# Residue replacements in a minibinder against a DUF3232 protein

The target was a DUF3232 domain-containing protein from Eubacteriales.

Target sequence: MINEETISSLLKIYKDDEKILNTIERCLISFEEYHSQIYKLEICMKIFSNGNVDKDNYKIKIEELDKSRTTYHNALLGNVNVLNRLAEKNTLPPFYDGKVSQDRPYRREVANGVLQYVEKIVENRS

Starting minibinder sequence: SEEERRERLKAEIEEKKEKIRRLIERFKRRIAEAGGDSPLLKFRLERARIRGENILKELDKMDVLEAAEYAKMMVEELEEILR

Here is the predicted structure of the unmutated complex.
Amino acid sequence: MINEETISSLLKIYKDDEKILNTIERCLISFEEYHSQIYKLEICMKIFSNGNVDKDNYKIKIEELDKSRTTYHNALLGNVNVLNRLAEKNTLPPFYDGKVSQDRPYRREVANGVLQYVEKIVENRS
Amino acid sequence: SEEERRERLKAEIEEKKEKIRRLIERFKRRIAEAGGDSPLLKFRLERARIRGENILKELDKMDVLEAAEYAKMMVEELEEILR
């Protein structure tokens, strides 16, 4: 999760650059939504496996959550790409080695990488 | 028995919803205390508030078992945002 110290530093750095600040905001929102989709999906799968429940209903929910999880992940990747393009090379580090991957290991790294990336921004501009 | 389980889950859901409502009120109070000095702090707190309100809406749409577990996870998530 993103801490208040990092947000306070980002605010100090970018209070006069509304475009970058809004793009960081969208990255943070999609980050939170992606993680919530992961949790929601995992919970439904557990209830489906362990519960005395309507299995057909949970099967449908799991399929929808799995599909929407990918959509949220792609939205996060898109917002990160926009942020990369908007940032000056001198003031913001690249998020990855120039390219966001759709490989499954990179999906988890992007989810954790948003926090590391905003911390890099703060360190680069301190 | 099944009715007892359902009532216990409903009680758990209401407990977690009340906790989310208290977190939302804490966000609102901090936004008011911040005034106009910090637009990004306001935005951060407003985003967290909006997230909490959306979670309450989603809980109203969920089955009792799903809502109980989802509410628990979302309370933790909102608390983490404030750190």

All structures and outcomes here were predicted rather than measured, and real binding may differ.

1. The first design made the replacement E80->Y in the binder's third helix, where the glutamate lay against target M1. It was computed to be neutral relative to the starting sequence, which remained the reference. The variant could not be placed reliably on the target, so there was no telling what the ring touched.

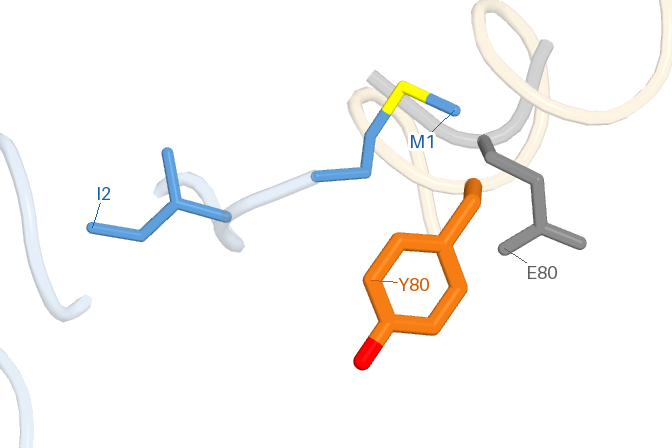
E80->Y near target M1 and I2, with the old side chain gray, the new one orange and target residues blue. Each close-up shows one of several predicted models, with close polar atoms joined by dashes; the text follows the consensus of the predictions, so the two can differ.

2. D63->N was paired with L82->R. The loop aspartate had a hydrogen bond to target N57 and a salt bridge to target K61, while the leucine in helix 3 only grazed target E4. The pair made no appreciable computed difference. Neither new residue held a contact, and binder R44 stopped resting against target E4. The loop's salt bridge was apparently dispensable here.

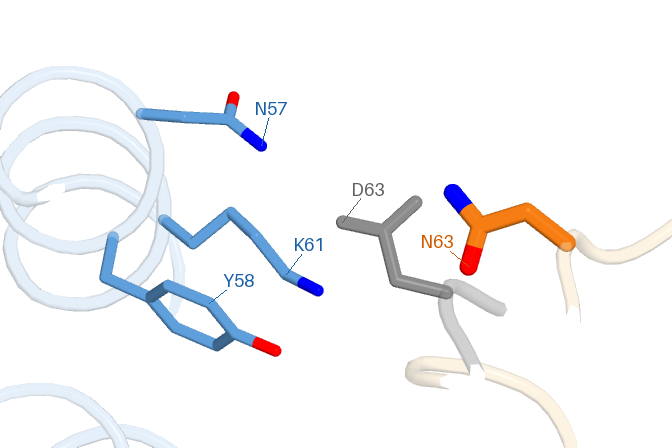
D63->N beside target N57, Y58 and K61.

3. Two lysines came in as R30->K and E66->K. The arginine in helix 1 had paired with target E4; the glutamate in helix 3 had touched target C44 and paired with target K61. The computed effect was neutral, and the reference stood. Neither lysine engaged the target and the binder docked differently, so this said little about tolerance for positive charge in the original arrangement.

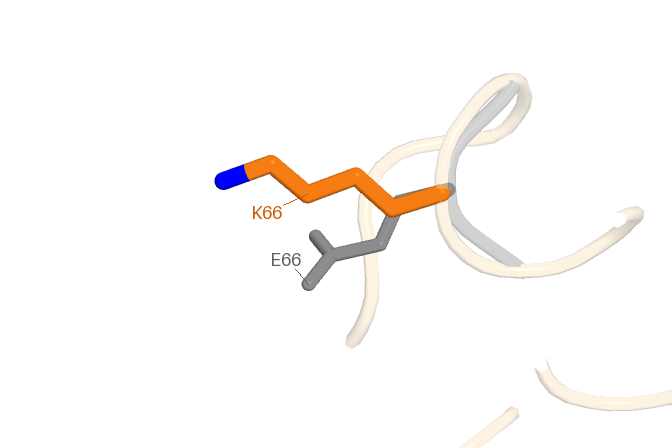
E66->K, with the old binder overlaid on the new pose and no target residue near enough to draw.

4. E58->Q changed a helix 2 residue that formed a salt bridge with target K40, and E69->I a helix 3 residue that leaned on target I43. Together they were computed to be neither favorable nor unfavorable. The glutamine only brushed K40, the isoleucine kept the I43 contact, and binder R44 reached target E25. Nonpolar contact may have offset the lost charge pair, or both changes may simply have been mild.

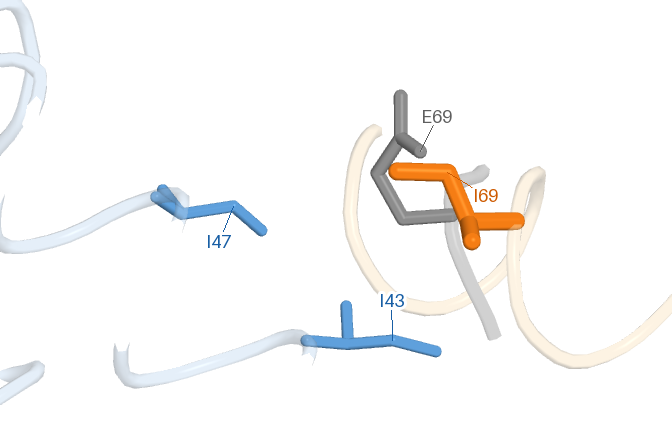
E69->I with target I43 and I47.

5. In helix 2, F43->V replaced a ring that rested on target E25. This was computed to be favorable, and the design became the reference. The valine had no persistent partner, but binder E77 now met target Y39, while binder R44 lost its packing against target E4. The benefit probably came from removing a bulky ring beside an acidic residue, more than from anything the valine supplied.

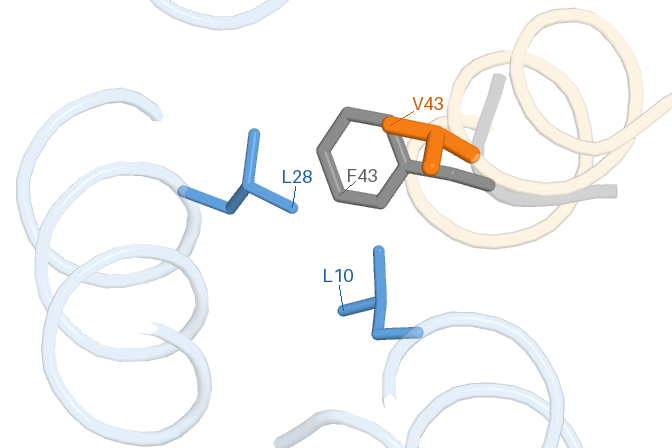
F43->V with target L10 and L28, the old binder overlaid on the new pose.

6. M62->A and E69->V came next. In the new reference the loop methionine had no lasting contact, while the glutamate touched target I43 and formed a salt bridge with target K46. The combination was computed to be unfavorable and was dropped. No dependable binding geometry emerged. Losing the bridge may have mattered, but isoleucine had been tolerated at binder position 69 in design 4, and the alanine could equally have been responsible.

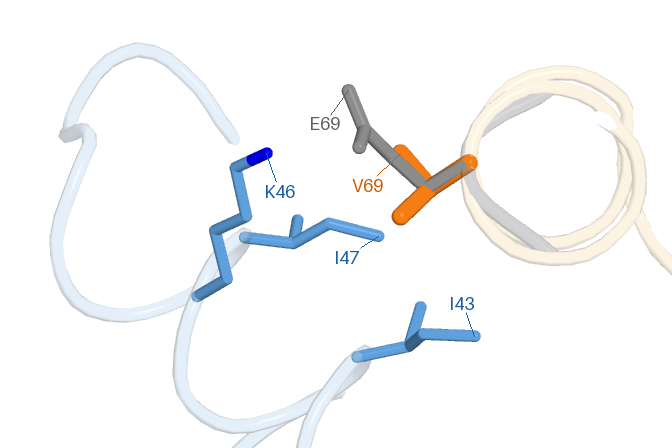
E69->V overlaid on the earlier pose, with target I43, K46 and I47.

7. The single replacement E58->L addressed the helix 2 glutamate paired with target K40. The computed result was unfavorable, and the binder's placement became uncertain. Leucine can neither pair with a lysine nor accept a hydrogen bond from it. Since glutamine had been tolerated in design 4, the likely problem was a loss of polarity beyond the loss of charge.

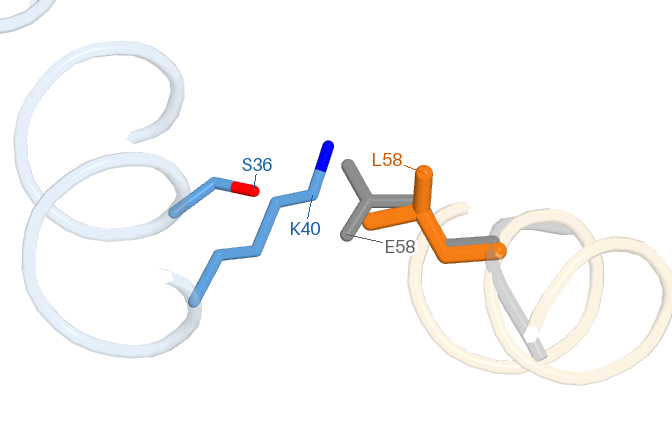
E58->L overlaid on the earlier pose, beside target S36 and K40.

8. L40->I in helix 2 was combined with E80->A in helix 3; neither old residue consistently touched the target in the reference. The design was computed to be favorable, and both replacements were carried forward. The binder shifted, bringing the isoleucine against target I24 and giving binder Y70 a hydrogen bond to target S36. Better seating plausibly explained the gain, though it could not be assigned to either replacement.

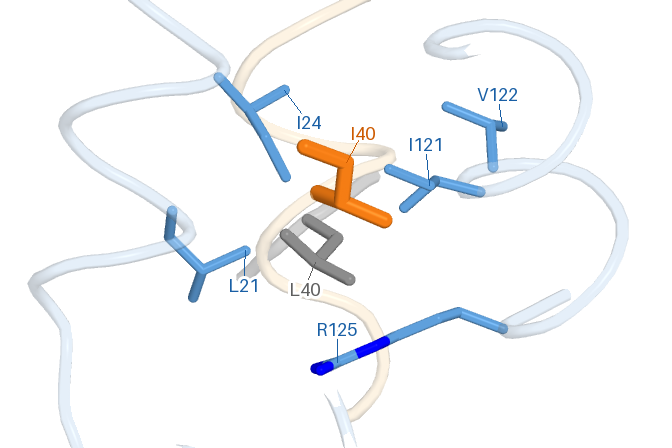
L40->I with target L21, I24, I121, V122 and R125, the old binder overlaid on the new pose.

9. M74->R replaced a helix 3 methionine lying against target Y39. It was computed to be neutral and was not kept. The arginine preserved that contact, and binder R51, E58 and E66 gained interactions with target E32, S36 and I47, respectively. Meanwhile binder M62 let go of target K40, and binder D63 lost its bonds to target Y58 and K61. Gains along the helices seemed to cancel losses in the loop.

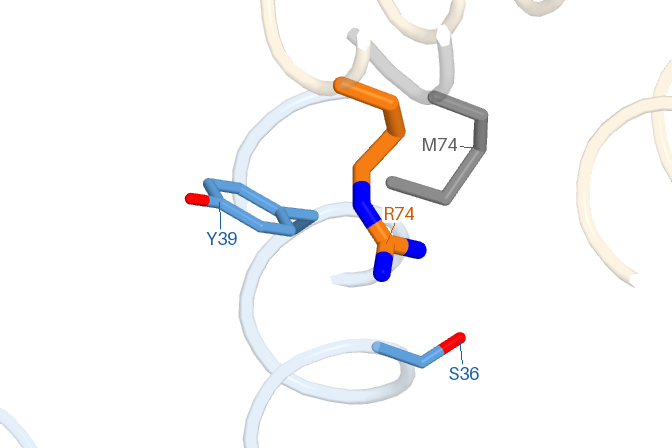
M74->R beside target S36 and Y39.

10. Both E66->P and Y70->K fell in helix 3. The glutamate had contacted target C44 and K61, and the tyrosine had hydrogen-bonded to target S36 while covering target K40 and I43. This pair was computed to be strongly unfavorable, leaving no well-defined complex. Proline could have disturbed the helix, and lysine would have traded a broad ring for a positive charge near K40; either might have sufficed.

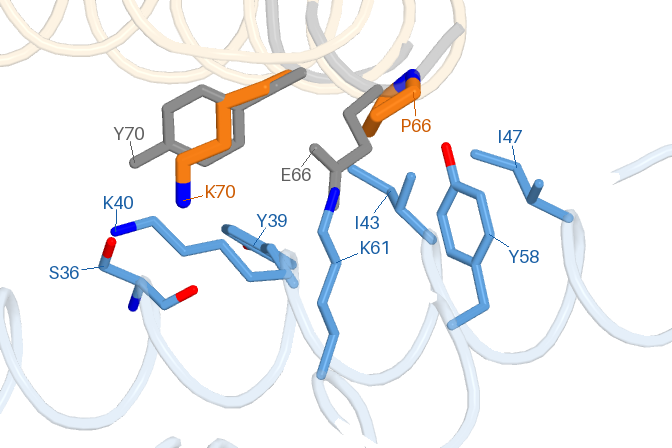
E66->P and Y70->K overlaid on the earlier pose, with target residues including S36, K40, I43 and K61.

11. V43->K returned to the helix 2 valine, which by now touched target E25. The computed outcome was essentially unchanged, so valine stayed. The lysine formed no stable pair with E25. As the binder moved, its R30 and L41 reached target E4 and its R44 reached target I7, while packing against target E32 and K40 was reduced. The position seemed to accept a small or flexible residue more readily than phenylalanine.

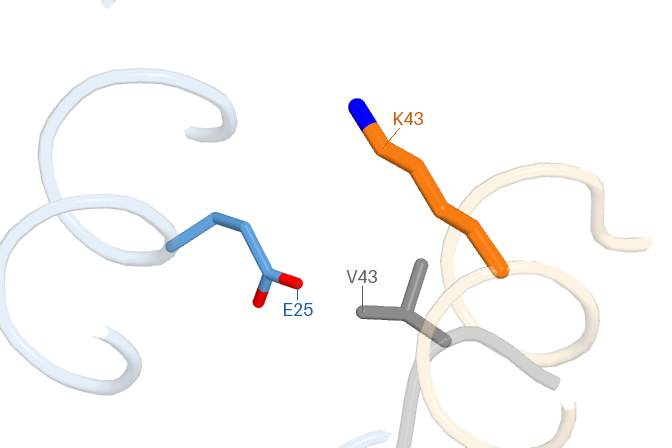
V43->K near target E25.

12. With I40->R, arginine took the place of the helix 2 isoleucine that sat against target I24. The replacement was computed to be highly unfavorable. The binder no longer had a reliable position, so the reason could only be inferred: a long cation probably suited neither the nonpolar patch there nor the nearby target K120 and R125.

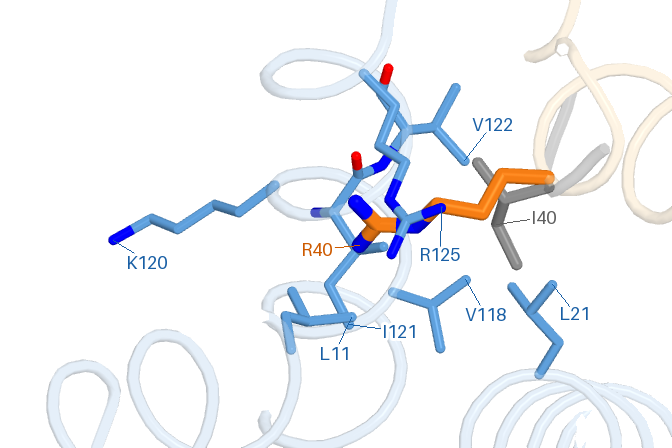
I40->R overlaid on the earlier pose, with target residues including L11, L21, K120, I121 and R125.

13. E69->W put an indole where the helix 3 glutamate had touched target I43. It was computed to be unfavorable. The tryptophan lay against both I43 and K46 of the target, but the binder shifted. The added contact did not explain the result; perhaps making room for so large a ring compromised the fit elsewhere.

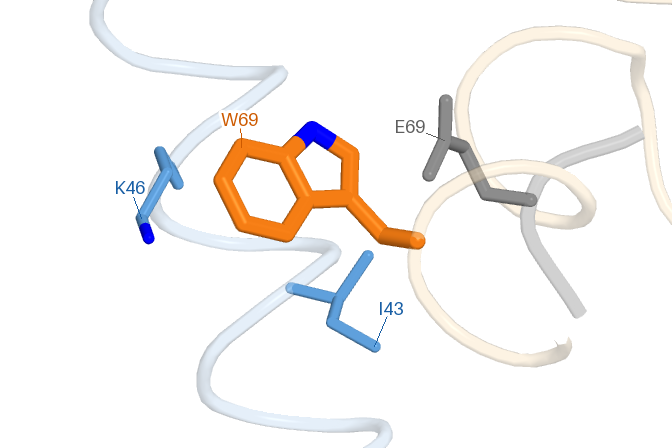
E69->W with target I43 and K46.

14. E58->R and E66->I replaced the glutamates paired with target K40 and K61, respectively, the second of which also touched target C44. The computed effect was strongly unfavorable. Arginine ended up near the like charge of K40, while isoleucine contacted C44 and K61 without a salt bridge. The shifted binder gained packing elsewhere but lost the hydrogen bond from its D63 to target Y58. Repulsion and the loss of both charge pairs probably outweighed the new contacts.

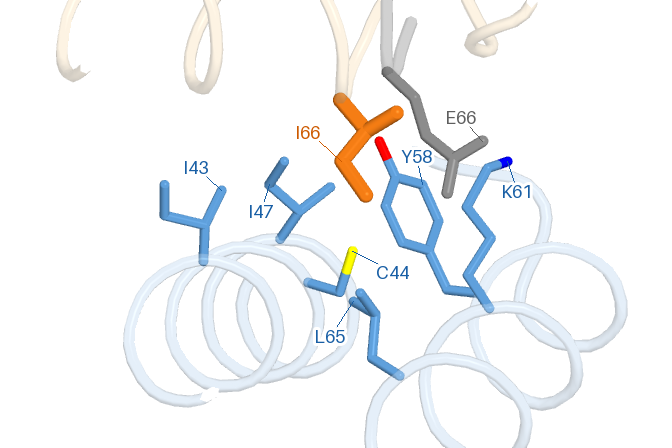
E66->I among target I43, C44, I47, Y58, K61 and L65.

15. R47->E in helix 2 accompanied E77->I in helix 3. The arginine had stretched across target L28, I29 and E32, forming a salt bridge with the last, and the glutamate had hydrogen-bonded to target Y39. The design was computed to be unfavorable by a wide margin. In a shifted complex, the new glutamate sat near target E25 and the isoleucine leaned on Y39. An acid facing this acidic surface was a likely cause, although the lost hydrogen bond may have contributed.

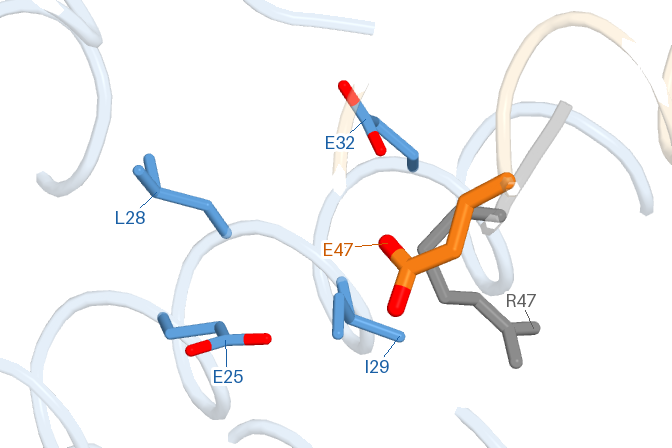
R47->E with target E25, L28, I29 and E32.

16. R47->Q altered the same arginine over target L28, I29 and E32, together with M73->F, whose helix 3 methionine contacted target Y39 and I43. The pair was computed to be very unfavorable, and no trustworthy docking remained. Glutamine lacks arginine's reach and charge, and a rigid ring may not have fitted where methionine could bend. The two effects could not be separated.

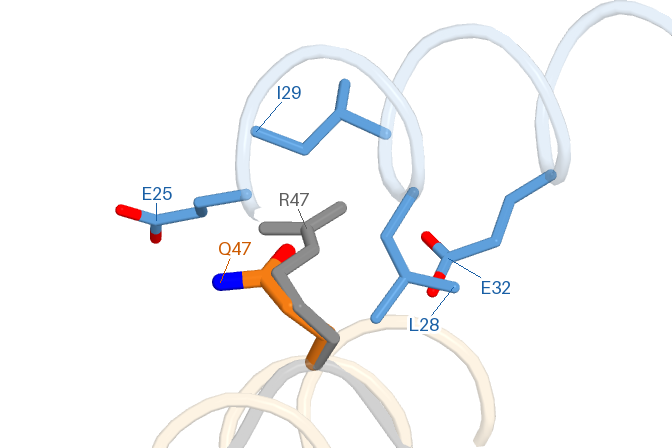
R47->Q overlaid on the earlier pose, with target E25, L28, I29 and E32.

17. E46->I replaced a helix 2 glutamate with no regular partner, and M74->R again replaced the methionine on target Y39. This design was computed to be strongly favorable and became the reference. The isoleucine only skimmed target L11 and L28, while the arginine kept Y39 and formed a salt bridge with target E32. The binder resettled, bringing its I40 onto target E5 and its V43 onto target E4 and I7, as its R47 gave up target I29 and the bridge to E32. Because M74->R alone had been neutral, E46->I appeared necessary, either by itself or in concert with it. Removing an acid may have let helix 2 settle better against an acidic face.

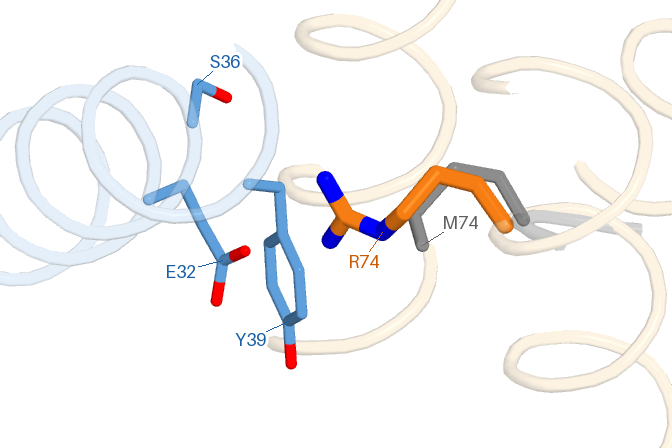
M74->R with target E32, S36 and Y39, the old binder overlaid on the new pose.

18. Y70->T replaced the helix 3 tyrosine that hydrogen-bonded to target S36 and nestled among target Y39, K40 and I43. The computed outcome was strongly unfavorable. Threonine scarcely reached I43, binder N54 lost its hold on target E32 and S36, and binder E58 drew away from S36. New contacts with target I47 and Y58 did not compensate. A hydroxyl on a short side chain evidently could not stand in for the ring, which seemed to support neighboring contacts too.

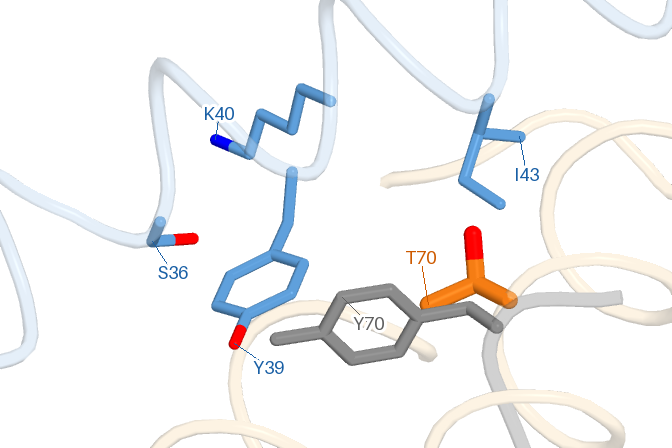
Y70->T among target S36, Y39, K40 and I43.

19. Two tyrosines were introduced by R49->Y and E77->Y. The helix 2 arginine had formed a salt bridge with target E25, and the helix 3 glutamate had lightly touched target Y39. They were computed to be highly unfavorable together. Binder Y49 found no lasting partner and binder Y77 only grazed target F31 and E32. The binder moved, and its I40 and V43 lost their contacts with target E4, E5 and I7. The missing bridge, the added bulk or both may have unseated it.

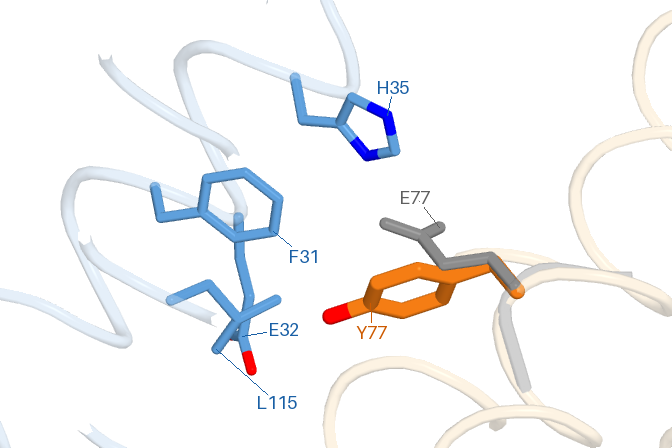
E77->Y with target F31, E32, H35 and L115, the old binder overlaid on the new pose.

The best design overall was design 17, which carried L40->I, F43->V, E46->I, M74->R and E80->A. It was computed to be much more favorable than the start, with a confidently predicted interface.

Final sequence: SEEERRERLKAEIEEKKEKIRRLIERFKRRIAEAGGDSPILKVRLIRARIRGENILKELDKMDVLEAAEYAKMRVEELEAILR

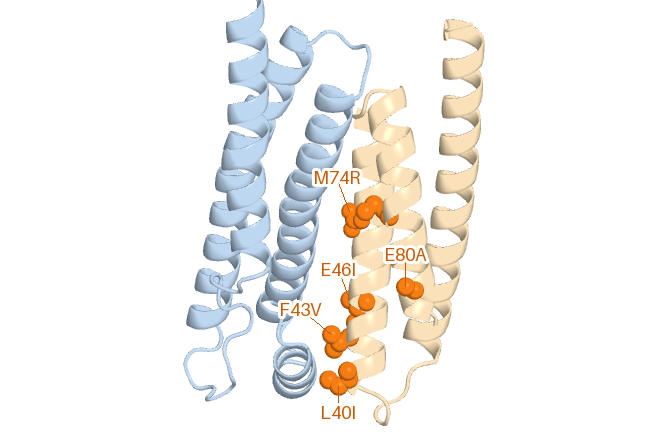
The whole final complex, with the target pale blue, the binder pale orange and side chains differing from the start as orange spheres.

Taken together, the predictions favored a binder that laid helices 2 and 3 against the target, with a nonpolar center bordered by complementary charges. The clearest preference was for tyrosine at binder position 70, reaching target S36 and covering target Y39, K40 and I43, with the flexible binder M73 alongside. On helix 2, compact nonpolar residues at 40 and 43 met the target's N-terminal helix, binder I50 covered target L28 and I29, and isoleucine at binder position 46 was favored in combination with arginine at 74.

Around that center, the favored design set binder R44 and R47 against target E4, binder R49 against target E25, and binder R51 and R74 against target E32. Farther along, the charges reversed, with binder E58, E66 and E69 meeting target K40, K61 and K46, respectively. Single replacements argued against arginine at binder position 40, phenylalanine at 43, leucine at 58, tryptophan at 69 and threonine at 70. Paired replacements, with less certainty, argued against giving up binder R47 or R49, putting proline at 66, or placing like charges face to face.